User: Here are the two sequences.
Target, the sporulation and cell division protein SsgA from Cellulomonas: MSETGATPVLTSADCVLVRTSATVATTVHREGAHLVVHFLQPGGVTRWMWPCEVVAAALRHPGTVSGDDAVHVVADPDTADLVVTLDGAEGSVLLAVPGDAVRTALSR
Starting nanobody: QVQLQESGGGLVQAGGSLRLSCAASGNTFHIRFMGWYRQAPGKEREFVAGIRLRLTDYADSVKGRFTISRDNAKNTVYLQMNSLKPEDTAVYYCAAYDSDTKAFYWGQGTQVTVSS

Predicted structure:
Amino acid sequence: MSETGATPVLTSADCVLVRTSATVATTVHREGAHLVVHFLQPGGVTRWMWPCEVVAAALRHPGTVSGDDAVHVVADPDTADLVVTLDGAEGSVLLAVPGDAVRTALSR
Amino acid sequence: QVQLQESGGGLVQAGGSLRLSCAASGNTFHIRFMGWYRQAPGKEREFVAGIRLRLTDYADSVKGRFTISRDNAKNTVYLQMNSLKPEDTAVYYCAAYDSDTKAFYWGQGTQVTVSS
């Protein structure tokens, strides 16, 4: 969507999607104050925007839920994972994102 | 090497309640997600409810009627099922995700039958 220049550097990960009891291929990159997350599924790509400050707050305080109306995040204190609920047009979903992928995206 | 044991299934009249339990044993240190799925005769297995770190998700068909909870000290997940309907009749399976092996593990299932 950005017309301002360089191709974004995408970080790849596999996210656990509880509804399907499976993993989903995922890319994460930063655009300004948001992390752009794409879930790559056979039927198409689902795109989410997560405020960087919500994610960063969760990482600073493992075990504490951070979020807004659309996104709730908690960093698992025993793993590197972020546990996320997304409240979208088709309801909510529960997933886990590897924290290393998120930290890398935040640093760019 | 994770074993899941469901309990609490049975026969109940429509409008009634049941509480399912699923205890995880064995190498449970890496068990993170736990949840419930169900399969009715002639249908594919479907998601019911899931939980990790107090965040929960529910299938639309059970929202407001079913509640998932977890006792982390016991590695046990519960499904409180209220206002049961005949269409809730199914074998209910407990599942857990092991973050080390990156695999889902499944229990043998417990039958829930809701009579009209």
């Amino acid at each position: 969507m950005s017309e301002t220049g360089a191709t974004p550097v995408l970080t790849s990960a596999d996210c656990v999607l509880v509804r399907t009891s499976a993993t989903v291929a995922t890319t994460v990159h930063r655009e300004g104050a948001h992390l752009v997350v794409h879930f790559l599924q056979p039927g198409g790509v689902t795109r989410w925007m997560w405020p960087c400050e919500v994610v960063a707050a969760a990482l600073r305080h493992p075990g504490t839920v951070s979020g807004d109306d659309a996104v709730h995040v908690v960093a698992d204190p025993d793993t590197a994972d972020l546990v996320v609920t997304l409240d979208g047009a088709e309801g909510s979903v529960l997933l886990a994102v590897p924290g290393d992928a998120v930290r890398t995206a935040l640093s760019r | 090497q994770v074993q899941l044991q469901e309990s609490g299934g049975g026969l109940v009249q429509a409008g009634g309640s049941l509480r399912l339990s699923c205890a995880a044993s064995g190498n449970t240190f890496h068990i993170r997600f736990m949840g419930w799925y169900r399969q009715a005769p002639g249908k594919e297995r479907e998601f019911v409810a899931g939980i990790r770190l107090r965040l929960t998700d529910y299938a639309d068909s059970v929202k407001g009627r079913f509640t998932i909870s977890r006792d982390n000290a016991k590695n046990t997940v519960y499904l409180q099922m209220n206002s049961l309907k005949p269409e809730d009749t199914a074998v209910y399976y407990c599942a857990a995700y092991d973050s080390d092996t990156k695999a889902f593990y499944w229990g043998q299932g417990t039958q829930v039958t809701v009579s009209s």
Where does the nanobody sit?

Model: It covers a largely hydrophobic strand surface including target V16, V74, V83 and L94, bordered by helical V18 and R19 and an acidic stretch around D76. Numbering is sequential along each chain, without antibody conventions. All structures and changes in binding here are computed, not measured.

User: What does R32K do in the nanobody's CDR1?

Model: It ranks worse than the start. R32 rests against target T79, while the lysine variant has no reliable placement. The charge is unchanged, so arginine's reach or flat tip may matter.

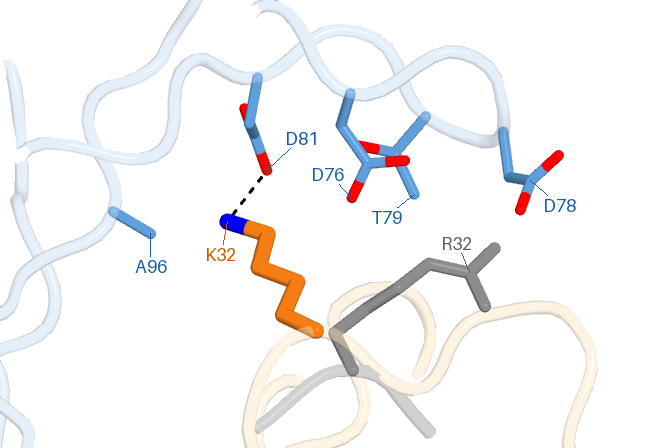
R32K near target D76, D78 and T79, with the old side chain gray, the new one orange and target residues blue. In every panel, a dashed line is a polar contact in that particular model; the description keeps to bonds found in a majority of the models.

User: And G50Y, R52Y and F104Q together?

Model: That variant is a far poorer predicted binder. In CDR2, G50 grazes target L94 and R52 forms salt bridges with D76 and D81; in CDR3, F104 covers target V16, S21 and A22. The variant's position is uncertain, and crowding, lost charge or lost hydrophobic contact could each contribute.

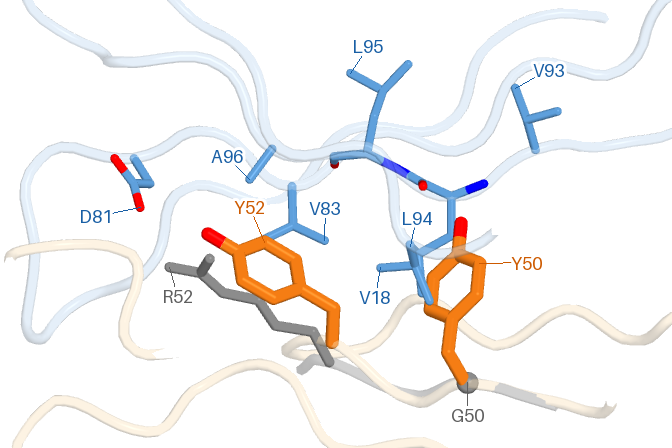
R52Y and G50Y overlaid on the earlier pose, near target V18, D81 and L94.

User: What about Y97R in CDR3?

Model: It ranks worse. Y97 lies against target V16, and no dependable arrangement emerges with arginine, leaving the cause unclear.

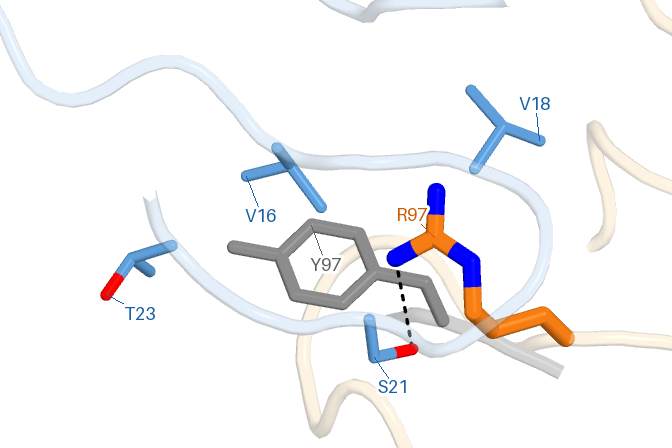
Y97R beside target V16 and V18.

User: How does F104I fare?

Model: The variant is predicted to bind more weakly. Its placement is uncertain, but branched isoleucine may cover target V16, S21 and A22 less well than a flat ring.

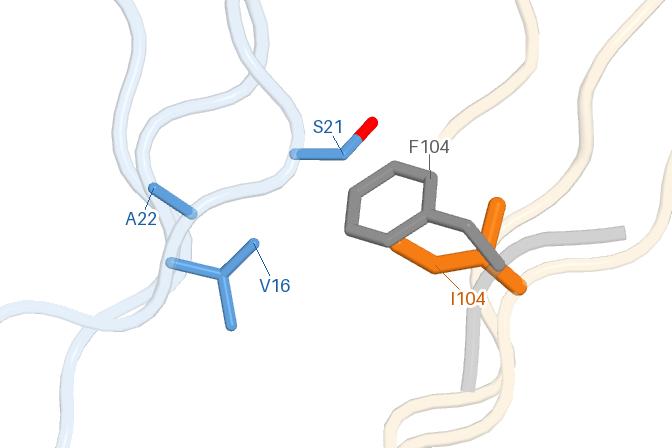
F104I with target V16, S21 and A22.

User: And L55V in CDR2?

Model: This is a poorer predicted binder. L55 nestles among target V65, V74, V83, V84 and T85. Shorter valine may underfill that hydrophobic hollow, though the variant has no trustworthy pose.

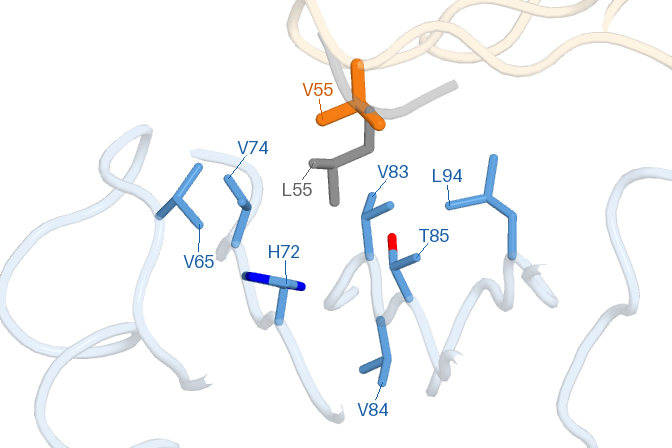
L55V among target V65, V74 and V83.

User: What happens with T101I in CDR3?

Model: It ranks worse, so the start remains the running best. T101 makes no lasting target contact and the variant's position is unresolved, so the contacts offer no explanation.

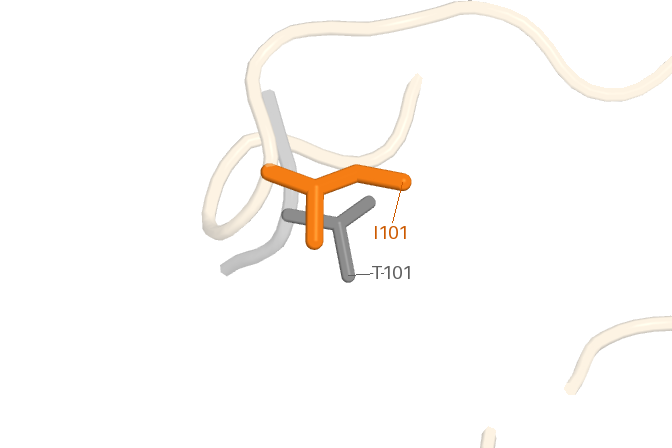
T101I overlaid on the earlier pose, with no target residue close enough to draw.

User: What about F29Y with F104W?

Model: This variant ranks better and becomes the running best. CDR1 position 29 has no stable target contact either way. W104 keeps target V16 and S21, trades A22 for V18 and hydrogen-bonds to the S21 backbone, which phenylalanine's side chain cannot do. Binder F33 gains target V83, while R52 loses its bonds to T79 and D81, and D57 its bond to the L94 backbone. Tryptophan plausibly helps, but its effect is not isolated.

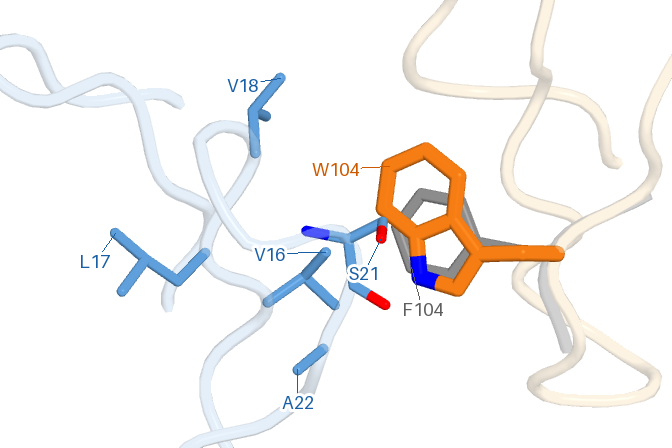
F104W beside target V16, V18 and S21.

User: And F33D, D57G and Y97W?

Model: Together they rank far worse. CDR1's F33 spans a hydrophobic patch including target V18, V83 and L94, CDR2's D57 bonds to target R19 and S92, and Y97 touches V16. The variant cannot be placed reliably. Burying aspartate or losing the R19 salt bridge could be costly, and tryptophan's part is unknown.

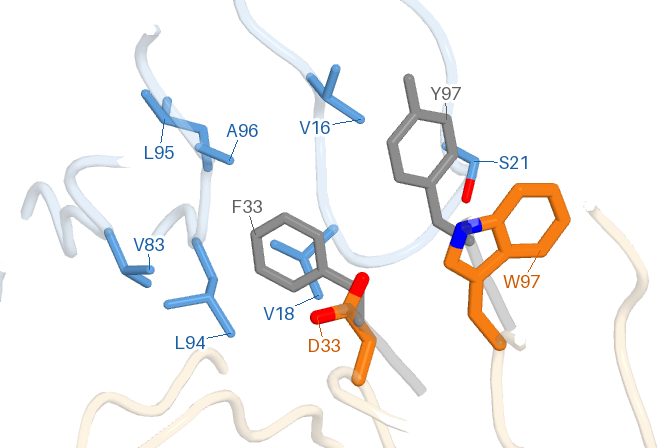
F33D and Y97W near target V16, V18 and L94.

User: How about G50K with W104R?

Model: The pair is predicted to bind much more weakly, with no settled pose. G50 skims target V18 and L94, and W104 touches V16, V18 and S21. Both replacements bring long, charged side chains toward hydrophobic surface, a likely mismatch.

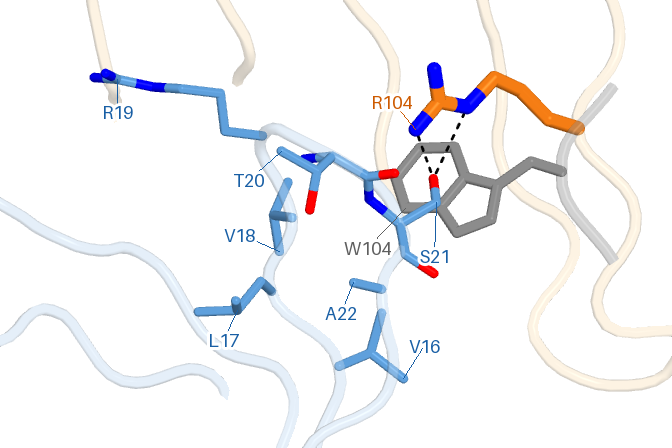
W104R near target V16, V18 and S21.

User: What does T56I do in CDR2?

Model: It makes a better predicted binder and joins the running best. Threonine and isoleucine both just brush target T85, so the contacts do not explain the gain.

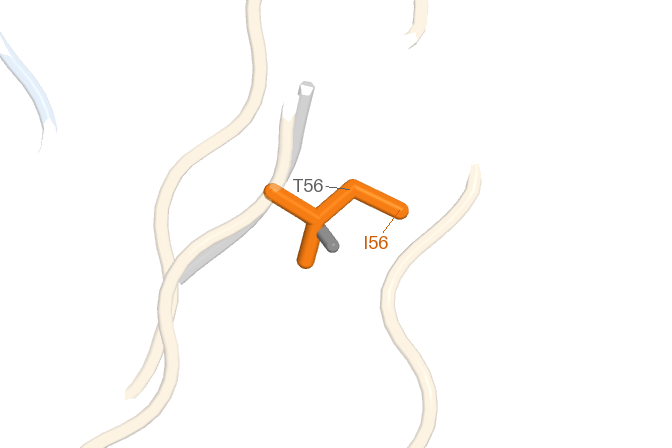
T56I, with no target residue near enough to show.

User: And W104E?

Model: That ranks far worse, and its placement is doubtful. Glutamate removes the ring lying against target V16 and V18, along with the donor for the S21 backbone bond. This supports a preference for an aromatic side chain here.

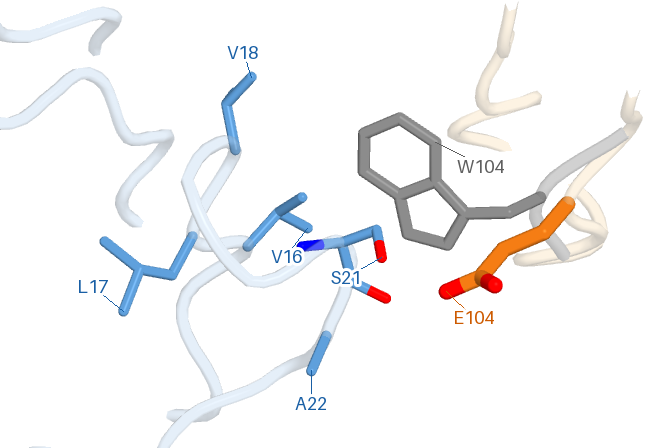
W104E overlaid on the earlier pose, by target V16, V18 and S21.

User: What about Y97M?

Model: It is a much poorer predicted binder. Methionine loses tyrosine's contact with target V16, binder F33 leaves V16 and V83, and R32 leaves T79. New polar bonds from the binder to target D78, D81 and the R19 backbone apparently do not compensate.

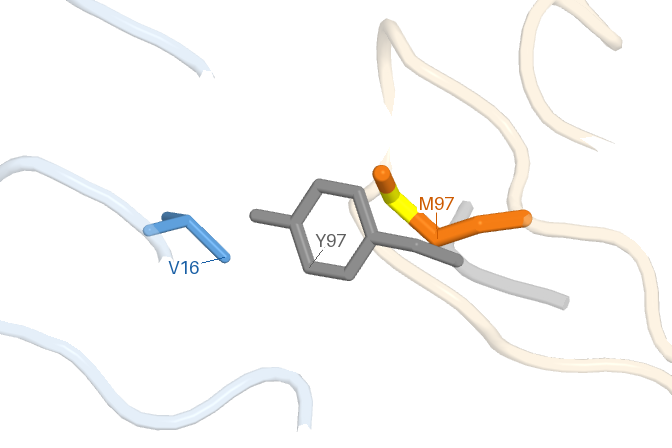
Y97M near target V16.

User: How do R52K, L53D and R54F fare in CDR2?

Model: They rank far worse. In the running best, R52 pairs with target D76 and D78, L53 touches V74, D76 and P77, and R54 grazes G63 and V65. No reliable pose emerges. Aspartate beside target D76 could be repelled, though any of the replacements may contribute.

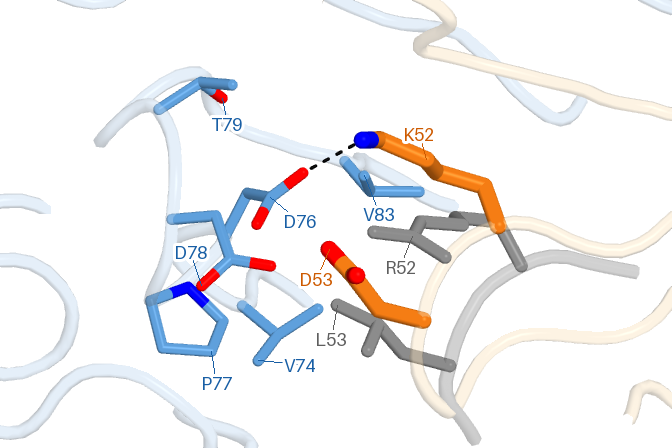
R52K and L53D near target V74, D76 and D78.

User: And R52V, L55D and Y97F?

Model: This variant is predicted to bind far more weakly, and the pose shifts. V52 exchanges salt bridges for contact with target V18 and L94, while F97 keeps V16. D55 retains only V83 from leucine's hollow, and binder F33 loses V16, V83 and L94. Charge in that hollow is a plausible culprit, though not isolated.

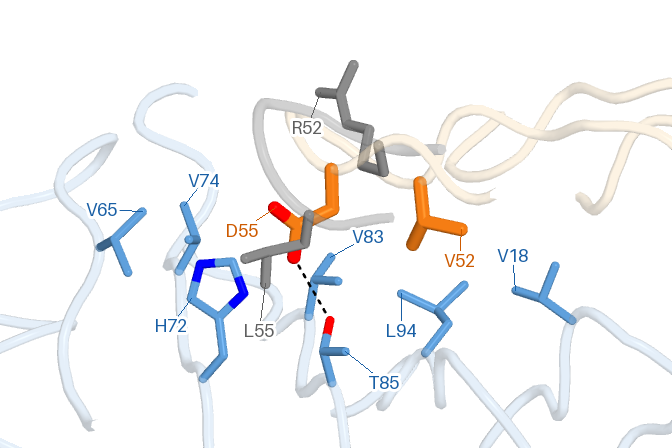
L55D and R52V near target V74, V83 and L94.

User: What does R52M do?

Model: It ranks better and enters the running best. Methionine gives up the salt bridges to target D76 and D78, keeps V83 and adds L94 and A96. Binder R32 leaves T79 and takes over those salt bridges, while F33 loses V16 and V83. A flexible hydrophobic chain seems to suit this spot, with another arginine serving the acidic edge.

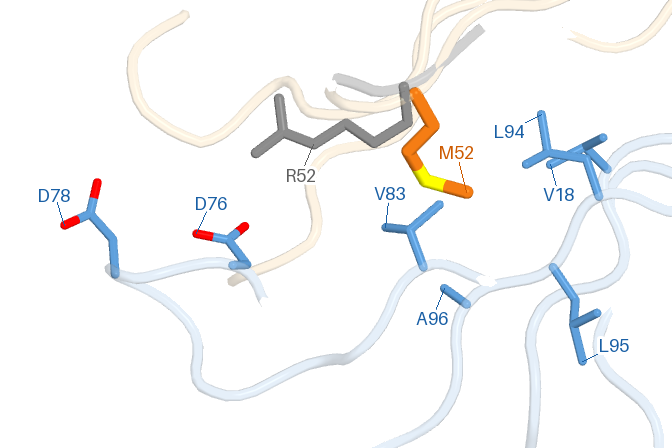
R52M among target V83, L94 and A96.

User: What about R54T, Y97R and D100L?

Model: The combination is predicted to bind more tightly and becomes the running best. T54 only skims target V65 and V74, R97 keeps V16, and CDR3 position 100 still lacks a lasting target contact. Binder M52 gains target L95. Y97R ranked worse alone in the starting design, so its effect may depend on context, or its companions may outweigh it.

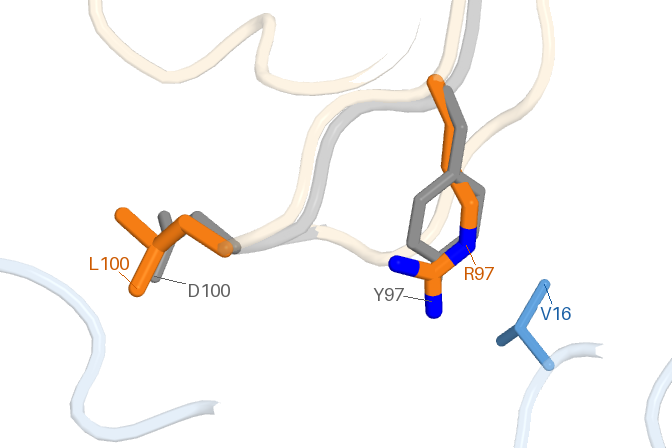
Y97R and D100L, with target V16.

User: And F33V with L55F?

Model: They rank far worse. V33 still touches target V18. F55 keeps most of leucine's neighbors but swaps target V84 for L94; binder D57 loses its packing against S92, and Y37 gains S21. The ring may fit awkwardly or valine may cover too little, but these modest contact changes do not settle it.

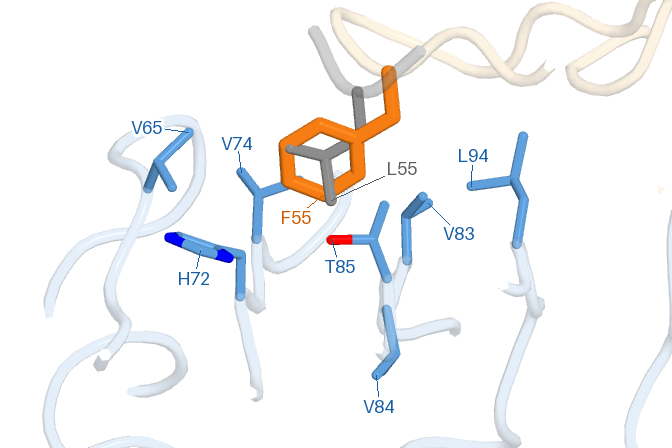
L55F among target V65, V74, V83 and L94.

User: Which design is best overall?

Model: The one carrying F29Y, R52M, R54T, T56I, Y97R, D100L and F104W. It ranks far better than the start, with a confidently predicted interface.
Final nanobody: QVQLQESGGGLVQAGGSLRLSCAASGNTYHIRFMGWYRQAPGKEREFVAGIMLTLIDYADSVKGRFTISRDNAKNTVYLQMNSLKPEDTAVYYCAARDSLTKAWYWGQGTQVTVSS

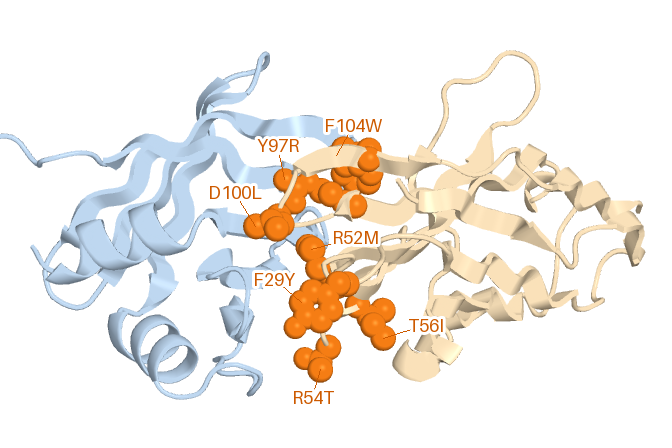
The final complex, with the target pale blue, the binder pale orange and side chains differing from the start as orange spheres.

User: What does this target want from a binder?

Model: The predictions favor a hydrophobic center: binder L55 in the hollow around target V65, V74 and V83, L53 beside it, M52 over V83, L94 and A96, and F33 and framework F47 against V18. At the edges, they favor opposite charges, with binder R32 meeting target D76 and D78, and D57 meeting R19. Position 104 does best with an aromatic ring by target S21, and both tyrosine and arginine at 97 can maintain contact with V16. Binder Y37 and Y58 add hydrogen bonds involving the backbone at target V18 and R19, though neither is varied.

The predictions disfavor shortening L55, lysine at 32, methionine at 97 and charge at 104. Bulk at 50, aspartate at 33, 53 or 55, and phenylalanine at 55 also look unfavorable, but that evidence comes only from combined replacements.